The target is an anti-sigma factor antagonist from Planctomycetota.

Target sequence: MQKRRVKMAGLKIRMKKLGDGAVLLVVSGYLDAHTFEEMEKVMERLFDANIYKIIVDMSQLSYISSAGAGVFISKVGQATENGGNIVFLRPSEPVMEVFDLLGLTQIFPIVYSEKEALAQFGLAP

Starting antibody Fv, numbered sequentially along each chain: VH: QITLKESGPTLVKPTQTLTLTCTFSGFSLSTYGVLVSWIRQPPGKALEWLASIFWSDLKVYNPSLKSRLTVTKDTSKNQVVLTMTNMDPVDTATYYCARDSFDEPFYWGQGTLVTVSS VL: DIQMTQSPSSLSTSVGDRVTITCRASQDIKKLLAWYQQKPGKAPKLLIYDATKLQSGVASRFSGSGSGTDFTFTISSLQPEDVATYFCQQYNLVSMTFGQGTKLEIK

The predicted pose of the binder on its target:
Amino acid sequence: MQKRRVKMAGLKIRMKKLGDGAVLLVVSGYLDAHTFEEMEKVMERLFDANIYKIIVDMSQLSYISSAGAGVFISKVGQATENGGNIVFLRPSEPVMEVFDLLGLTQIFPIVYSEKEALAQFGLAP
Amino acid sequence: QITLKESGPTLVKPTQTLTLTCTFSGFSLSTYGVLVSWIRQPPGKALEWLASIFWSDLKVYNPSLKSRLTVTKDTSKNQVVLTMTNMDPVDTATYYCARDSFDEPFYWGQGTLVTVSS
Amino acid sequence: DIQMTQSPSSLSTSVGDRVTITCRASQDIKKLLAWYQQKPGKAPKLLIYDATKLQSGVASRFSGSGSGTDFTFTISSLQPEDVATYFCQQYNLVSMTFGQGTKLEIK
Repeated sequence: MQKRRVKMAGLKIRMKKLGDGAVLLVVSGYLDAHTFEEMEKVMERLFDANIYKIIVDMSQLSYISSAGAGVFISKVGQATENGGNIVFLRPSEPVMEVFDLLGLTQIFPIVYSEKEALAQFGLAP
Repeated sequence: QITLKESGPTLVKPTQTLTLTCTFSGFSLSTYGVLVSWIRQPPGKALEWLASIFWSDLKVYNPSLKSRLTVTKDTSKNQVVLTMTNMDPVDTATYYCARDSFDEPFYWGQGTLVTVSS
Repeated sequence: DIQMTQSPSSLSTSVGDRVTITCRASQDIKKLLAWYQQKPGKAPKLLIYDATKLQSGVASRFSGSGSGTDFTFTISSLQPEDVATYFCQQYNLVSMTFGQGTKLEIK
């Protein structure tokens, strides 16, 4: 259920293929109850292409809610069952506070460099 | 109307495995953002969270009890099952299942008292 | 793990009195806090969610305030049917913790 009206804020997702079944998603804007379906569609397209190693670069993400974070909870099982994972890269301090409060740090790796992110999948920079 | 009801044995001997079933109606565990949680309350003591199962089949457990707990679901039957191994008298409690979601109030089952004694 | 410290542990007061119960979280939980009433042999009943929002069907004499780490639950005028244990709950998707409870009695 929608809890707030988000003025014009949206979600932008840019993709960079990394090879070896891995992708970098650079996300910006707001990931919440109004925008989570955009992320869901991107994740589904990746899975349709047999891409299961997903790095989500959050350095430009302004806001995440529990409803927005739910998309990753929806998809992490399929990623891990196929030998991949979802790794969060460079969440801001406000986003990290939400992750800590929601307990997401117990589910998802959170890293602060591309080298660390690739290491989660056994890949070299 | 959302309802949840716990069922299973009310008396368990030490070392036995407890299996409890939560049967619910008024919602589906396939719905985005919905969880079912198991919580217990020893007589006269605080509530303690045990485990949760998400609509996505993601499972999370209280770390202090994780080795003893298993939670599963059957979405078609509107059921969640909790299994807790190696029961001990200190595990005597009322066991609740509850429906949780991102934007809605927590809905509790009526609870079932499980006594663990020789 | 987030700890919830609730006070007082028990309270005995008179019908019509104002009742105040507090909860303190070990870290900032924003407004992700609920207050429950529980009578013996019954499941907890949600009274307040999001720290301040009254659940549907709950009497207006119940209220909650606070954010961050310090939260207050108030009964503006105690009624005989309010004899119960009251407790707070911090909640998130992965874990939840509960206050120890406050047993409320009438003198």

All structures and outcomes here are computed predictions, with nothing measured at the bench.

## Candidate 1: heavy Phe102Leu

Heavy Phe102, in CDR-H3, rests against target Ser66, Ala67 and Gly70. With leucine here, predicted affinity increases, and this candidate becomes the baseline. Leucine packs only against target Ser66 but adds a backbone hydrogen bond to it. The smaller hydrophobic side chain may let the loop settle better against the helix.

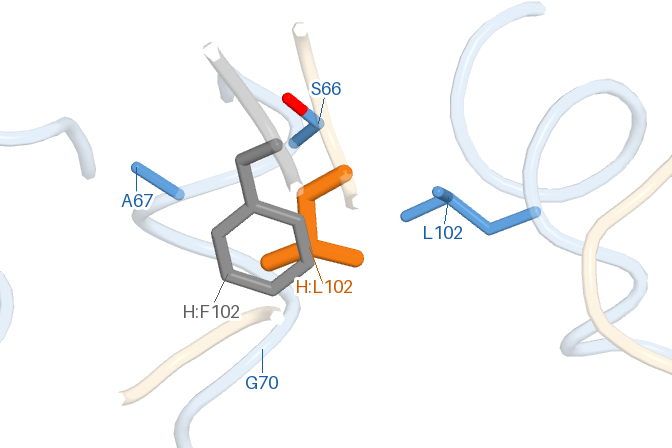
Heavy Phe102Leu, with the old side chain in gray, the new in orange, and target Ser66, Ala67, Gly70 and Leu102 in blue. Only one of the repeated predictions is pictured each time, with dashes for its possible hydrogen bonds; the text counts only contacts that most of the models share.

## Candidate 2: heavy Ser56Pro

In CDR-H2, heavy Ser56 hydrogen-bonds to the backbone of target Ile73 and touches Ser74. The proline variant is predicted to bind more weakly and is dropped. Proline touches both target residues but cannot donate a hydrogen bond, which probably explains the loss.

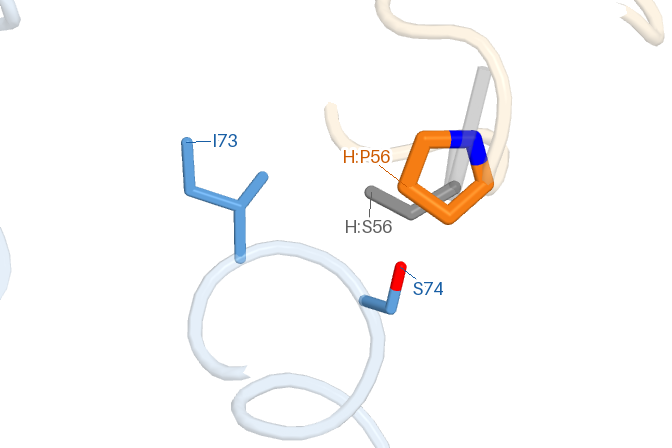
Heavy Ser56Pro beside target Ile73 and Ser74.

## Candidate 3: heavy Leu35Tyr + heavy Leu58Phe + light Lys31Ile

Heavy Leu58, in CDR-H2, grazes target Ile73 and Ile107, while heavy Leu35 and light Lys31 make no lasting contact. The combination is computed to be unfavorable, so the baseline stands.

Heavy Phe58 nestles against target Ile73, Val76 and Ile107, and the other new residues stay off the target. Packing grows elsewhere too, but heavy Trp55 and Ser56 lose their hydrogen bonds to the target. That may outweigh the gain, though no single substitution can be blamed.

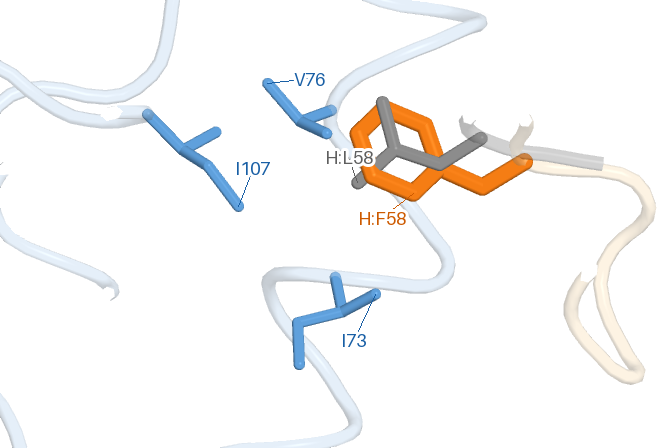
Heavy Leu58Phe among target Ile73, Val76 and Ile107.

## Candidate 4: heavy Leu102Thr

Heavy Leu102 meets target Ser66 through packing and a backbone hydrogen bond. Threonine is predicted to diminish binding sharply and is not kept. Both contacts survive, although heavy Tyr32 stops packing against target Ala67. A short, polar, beta-branched residue may support the loop less well than leucine.

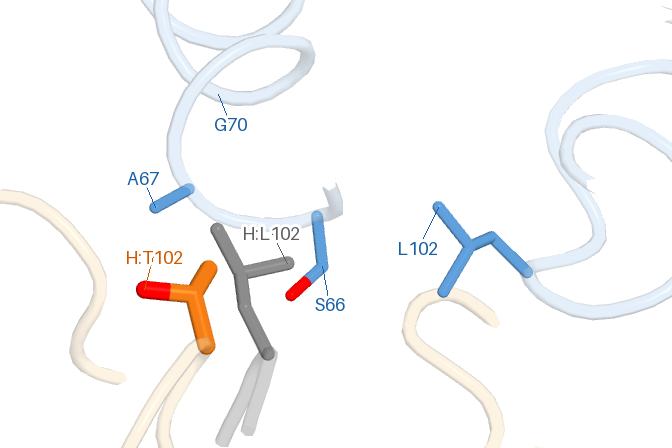
Heavy Leu102Thr near target Ser66, Ala67 and Gly70.

## Candidate 5: heavy Leu102Ser + heavy Asp103Ser

Heavy Leu102 engages target Ser66, which heavy Asp103 only brushes. With two serines, the design is far less likely to bind, by the model, and is set aside. No reliable pose emerges. Losing hydrophobic bulk, charge or both may unsettle CDR-H3.

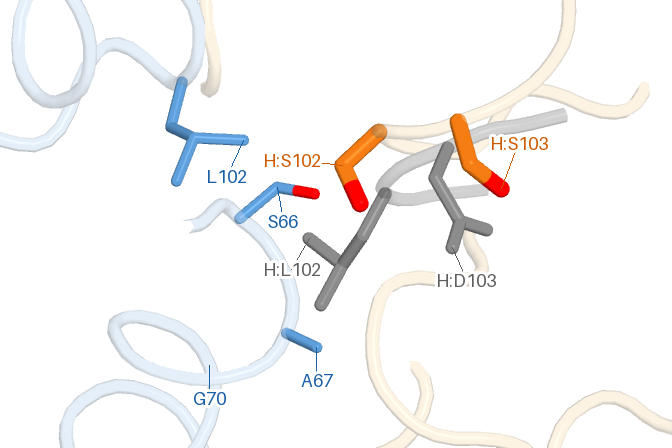
Heavy Leu102Ser + heavy Asp103Ser, overlaid on the baseline pose near target Ser66, Ala67 and Gly70.

## Candidate 6: heavy Leu35Tyr

Heavy Leu35, in CDR-H1, has no stable target contact. Predicted affinity decreases steeply with tyrosine, and the baseline holds. Tyrosine also stays off the target, but contacts shift elsewhere. Light Lys30 gains a salt bridge to target Glu97 and touches Leu101, while heavy Tyr32 and light Asn92 lose packing against target Ala67 and Gly103, respectively. The effect appears indirect, and these shifts do not explain its size.

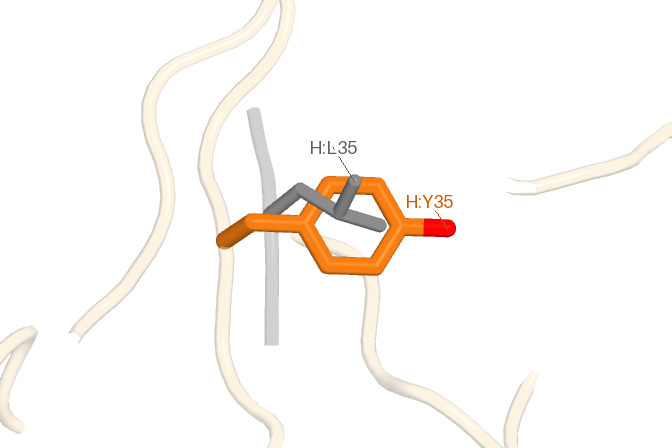
Heavy Leu35Tyr, with no target residue close enough to draw.

## Candidate 7: heavy Tyr32Met + light Ser95Gln

Heavy Tyr32, in CDR-H1, lies against target Phe36, Ala67, Gly70 and Val71, hydrogen-bonding to the backbones of Ala67 and Val71. Light Ser95 hydrogen-bonds to target Gln106. The pair is computed to be strongly unfavorable and is discarded. The complex cannot be modelled confidently. Losing tyrosine's ring and hydroxyl is a plausible cause, but the glutamine may contribute.

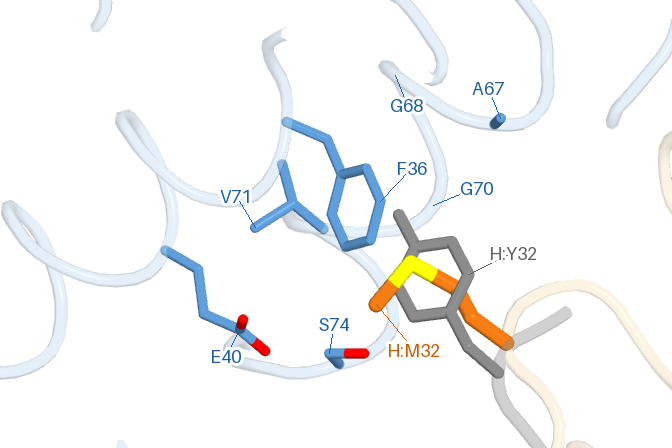
Heavy Tyr32Met, overlaid on the baseline pose near target Phe36, Ala67, Gly70 and Val71.

## Candidate 8: heavy Trp55Gln + light Leu32Val + light Asn92Phe

Heavy Trp55 covers target Gly70 and Ile73 and hydrogen-bonds to Ser74. Light Leu32 touches target Asp100 and Leu101, and light Asn92 touches target Leu102 and Gly103. This candidate is predicted to bind much more weakly and is dropped. Its placement is uncertain, perhaps because contacts on both antibody chains are disturbed at once.

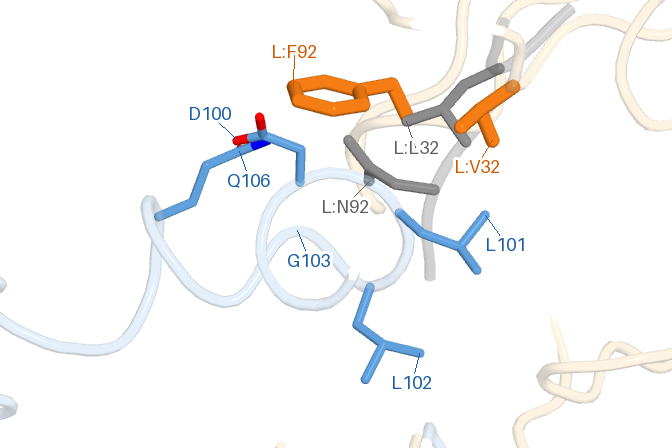
Light Asn92Phe + light Leu32Val, overlaid on the baseline pose near target Asp100, Leu101, Leu102 and Gly103.

## Candidate 9: heavy Asp100Arg

Heavy Asp100, in CDR-H3, makes no persistent target contact. Predicted affinity is essentially unchanged, and the baseline keeps aspartate. Arginine finds no target partner either, which may be why the charge reversal is tolerated. Elsewhere, light Lys30 gains contact with target Leu101.

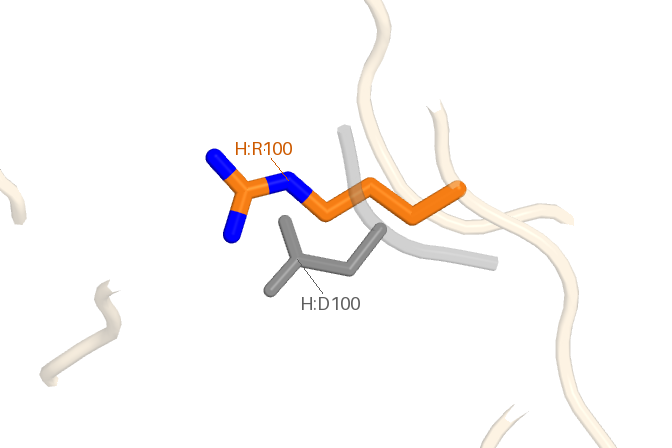
Heavy Asp100Arg, with no target residue near enough to show.

## Candidate 10: heavy Tyr32Phe + heavy Phe54Trp + light Leu32Gln

Heavy Tyr32 packs and hydrogen-bonds around target Ala67 and Val71, heavy Phe54 touches target Ile73, and light Leu32 meets target Asp100 and Leu101. Together the substitutions are predicted to diminish binding greatly, and none is kept. There is no dependable pose to inspect. Phenylalanine lacks the hydrogen-bonding hydroxyl, tryptophan adds bulk, and glutamine makes a hydrophobic contact polar; any of these could matter.

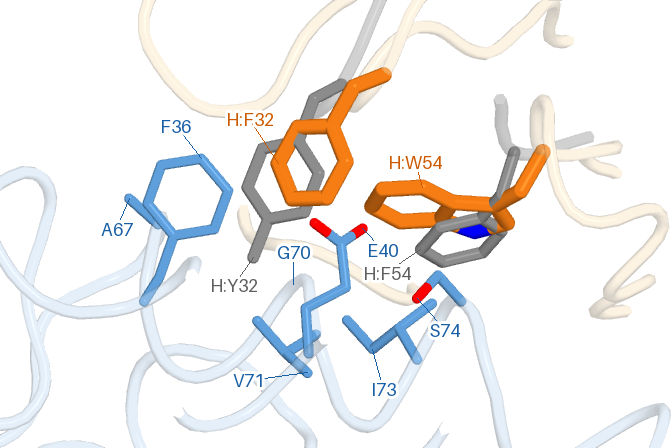
Heavy Tyr32Phe + heavy Phe54Trp near target Phe36, Ala67, Val71 and Ile73.

## Candidate 11: heavy Ser56Thr + heavy Leu102Val

Heavy Ser56 and Leu102 hydrogen-bond to target Ile73 and Ser66, respectively. By the model, the variant is much less likely to bind, so the baseline stays. Its contacts cannot be assigned with confidence. Both substitutions introduce branching next to the backbone, which may distort either loop.

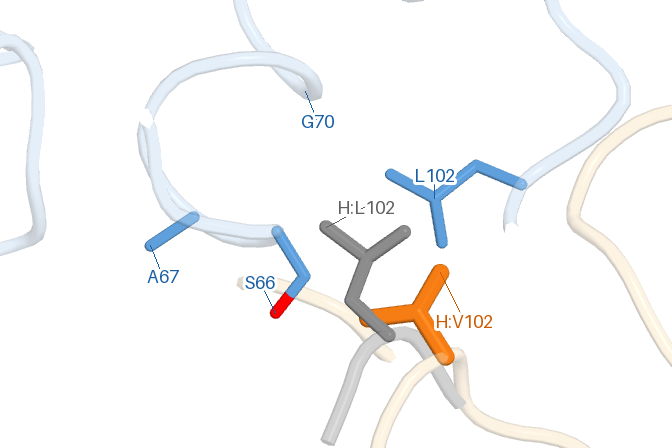
Heavy Leu102Val near target Ser66, Ala67 and Gly70.

## Candidate 12: heavy Phe54Leu + heavy Leu58Tyr + light Lys30Arg

Heavy Phe54 leans on target Ile73, heavy Leu58 skims target Ile73 and Ile107, and light Lys30 just reaches target Asp100. Predicted affinity decreases greatly, and the set is discarded.

Heavy Leu54 still touches target Ile73, heavy Tyr58 shifts to target Val76 and Gly77, and light Arg30 brushes target Glu97. Heavy Trp55 trades packing on target Ile73 for Ser74, and both it and heavy Ser56 lose their hydrogen bonds. This suggests a poorer fit for CDR-H2.

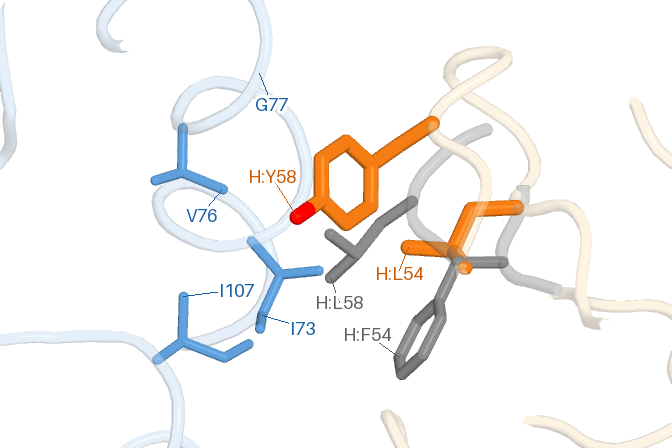
Heavy Leu58Tyr + heavy Phe54Leu beside target Ile73, Val76, Gly77 and Ile107.

## Candidate 13: heavy Leu58Phe + heavy Asp100Arg + light Ile29Arg

Heavy Leu58 only grazes target Ile73 and Ile107, and the other two residues have no stable contact in the baseline. The combination is predicted to boost binding and becomes the baseline.

Heavy Phe58 packs against target Ile73, Val76 and Ile107, light Arg29 brushes target Asp100, and heavy Arg100 stays off the target. Heavy Asp103 gains a hydrogen bond to target Ser66, while heavy Trp55 exchanges its bond to target Ser74 for packing. Unlike in candidate 3, heavy Ser56 keeps its hydrogen bond. Covering the hydrophobic patch with that bond intact may explain the gain, though the credit belongs to the set.

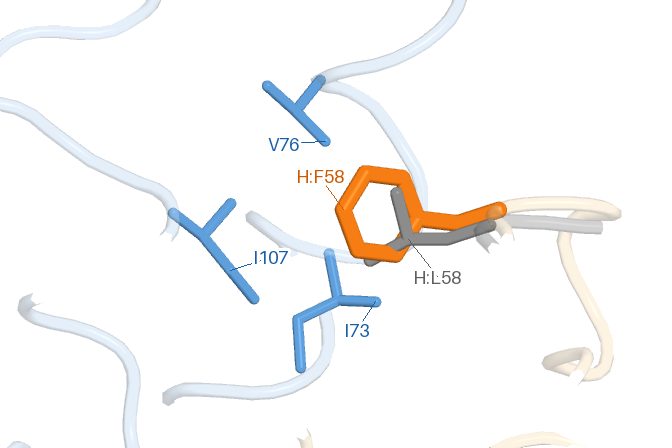
Heavy Leu58Phe with target Ile73, Val76 and Ile107.

## Candidate 14: heavy Leu35Tyr + heavy Ser101Gly

Neither heavy Leu35 nor heavy Ser101, in CDR-H3, consistently touches the target. The pair is computed to be favorable and is carried forward.

The new residues also stay off the target. Light Arg29 gains a hydrogen bond to the backbone of target Leu101, while heavy Tyr32 and Leu102 lose packing against target Ala67 and Ser66, respectively. Glycine may make room for the tyrosine that fares badly in candidate 6, but the baseline has also changed, so the cause is unresolved.

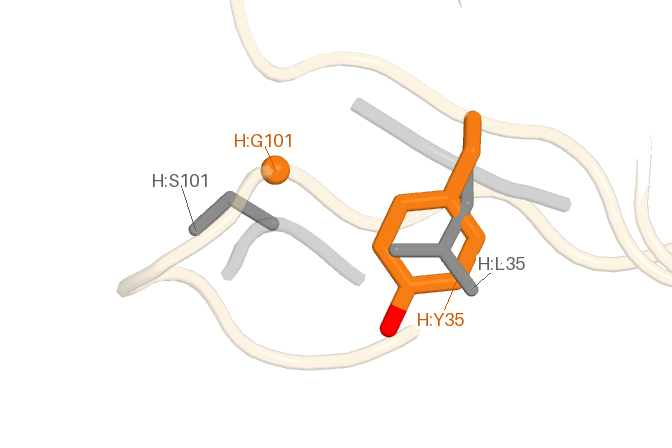
Heavy Leu35Tyr + heavy Ser101Gly, with no target residue close enough to draw.

## The resulting design

Candidate 14 is the best overall and is predicted to bind far more tightly than the start. It carries heavy Leu35Tyr + Leu58Phe + Asp100Arg + Ser101Gly + Phe102Leu, and light Ile29Arg.

Final sequence: VH: QITLKESGPTLVKPTQTLTLTCTFSGFSLSTYGVYVSWIRQPPGKALEWLASIFWSDFKVYNPSLKSRLTVTKDTSKNQVVLTMTNMDPVDTATYYCARRGLDEPFYWGQGTLVTVSS VL: DIQMTQSPSSLSTSVGDRVTITCRASQDRKKLLAWYQQKPGKAPKLLIYDATKLQSGVASRFSGSGSGTDFTFTISSLQPEDVATYFCQQYNLVSMTFGQGTKLEIK

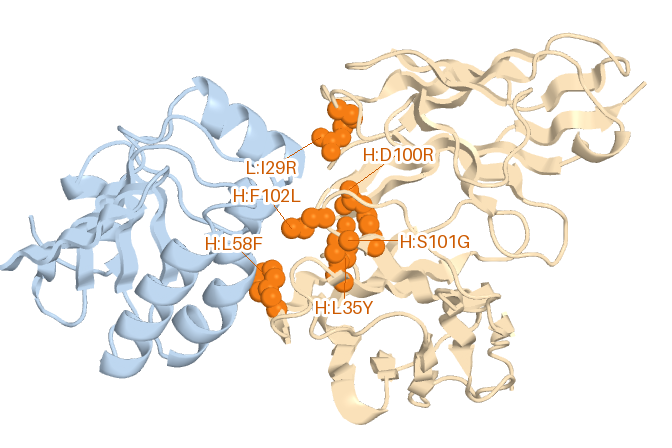
The final complex, with the target pale blue, the binder pale orange, and side chains that differ from the start as orange spheres.

Along the target helix from Ser66 to Gly77, the predictions favor aromatic packing backed by hydrogen bonds. Heavy Tyr32 supplies both, heavy Phe54, Trp55 and Phe58 surround target Ile73, and heavy Ser56 and Asp103 add polar contacts. At heavy 102, leucine fares best among the residues tried. On the light chain, Arg29, Lys30 and Leu32 meet target Leu101, while Asn92 and the aliphatic Leu93 and Val94 cover target Leu102, Gly103, Gln106 and Ile107.

The predictions argue against proline at heavy 56, threonine at heavy 102, and replacing several established contact residues at once. Positions off the interface need judging in context: heavy Tyr35 is favored only alongside heavy Gly101 in the later baseline.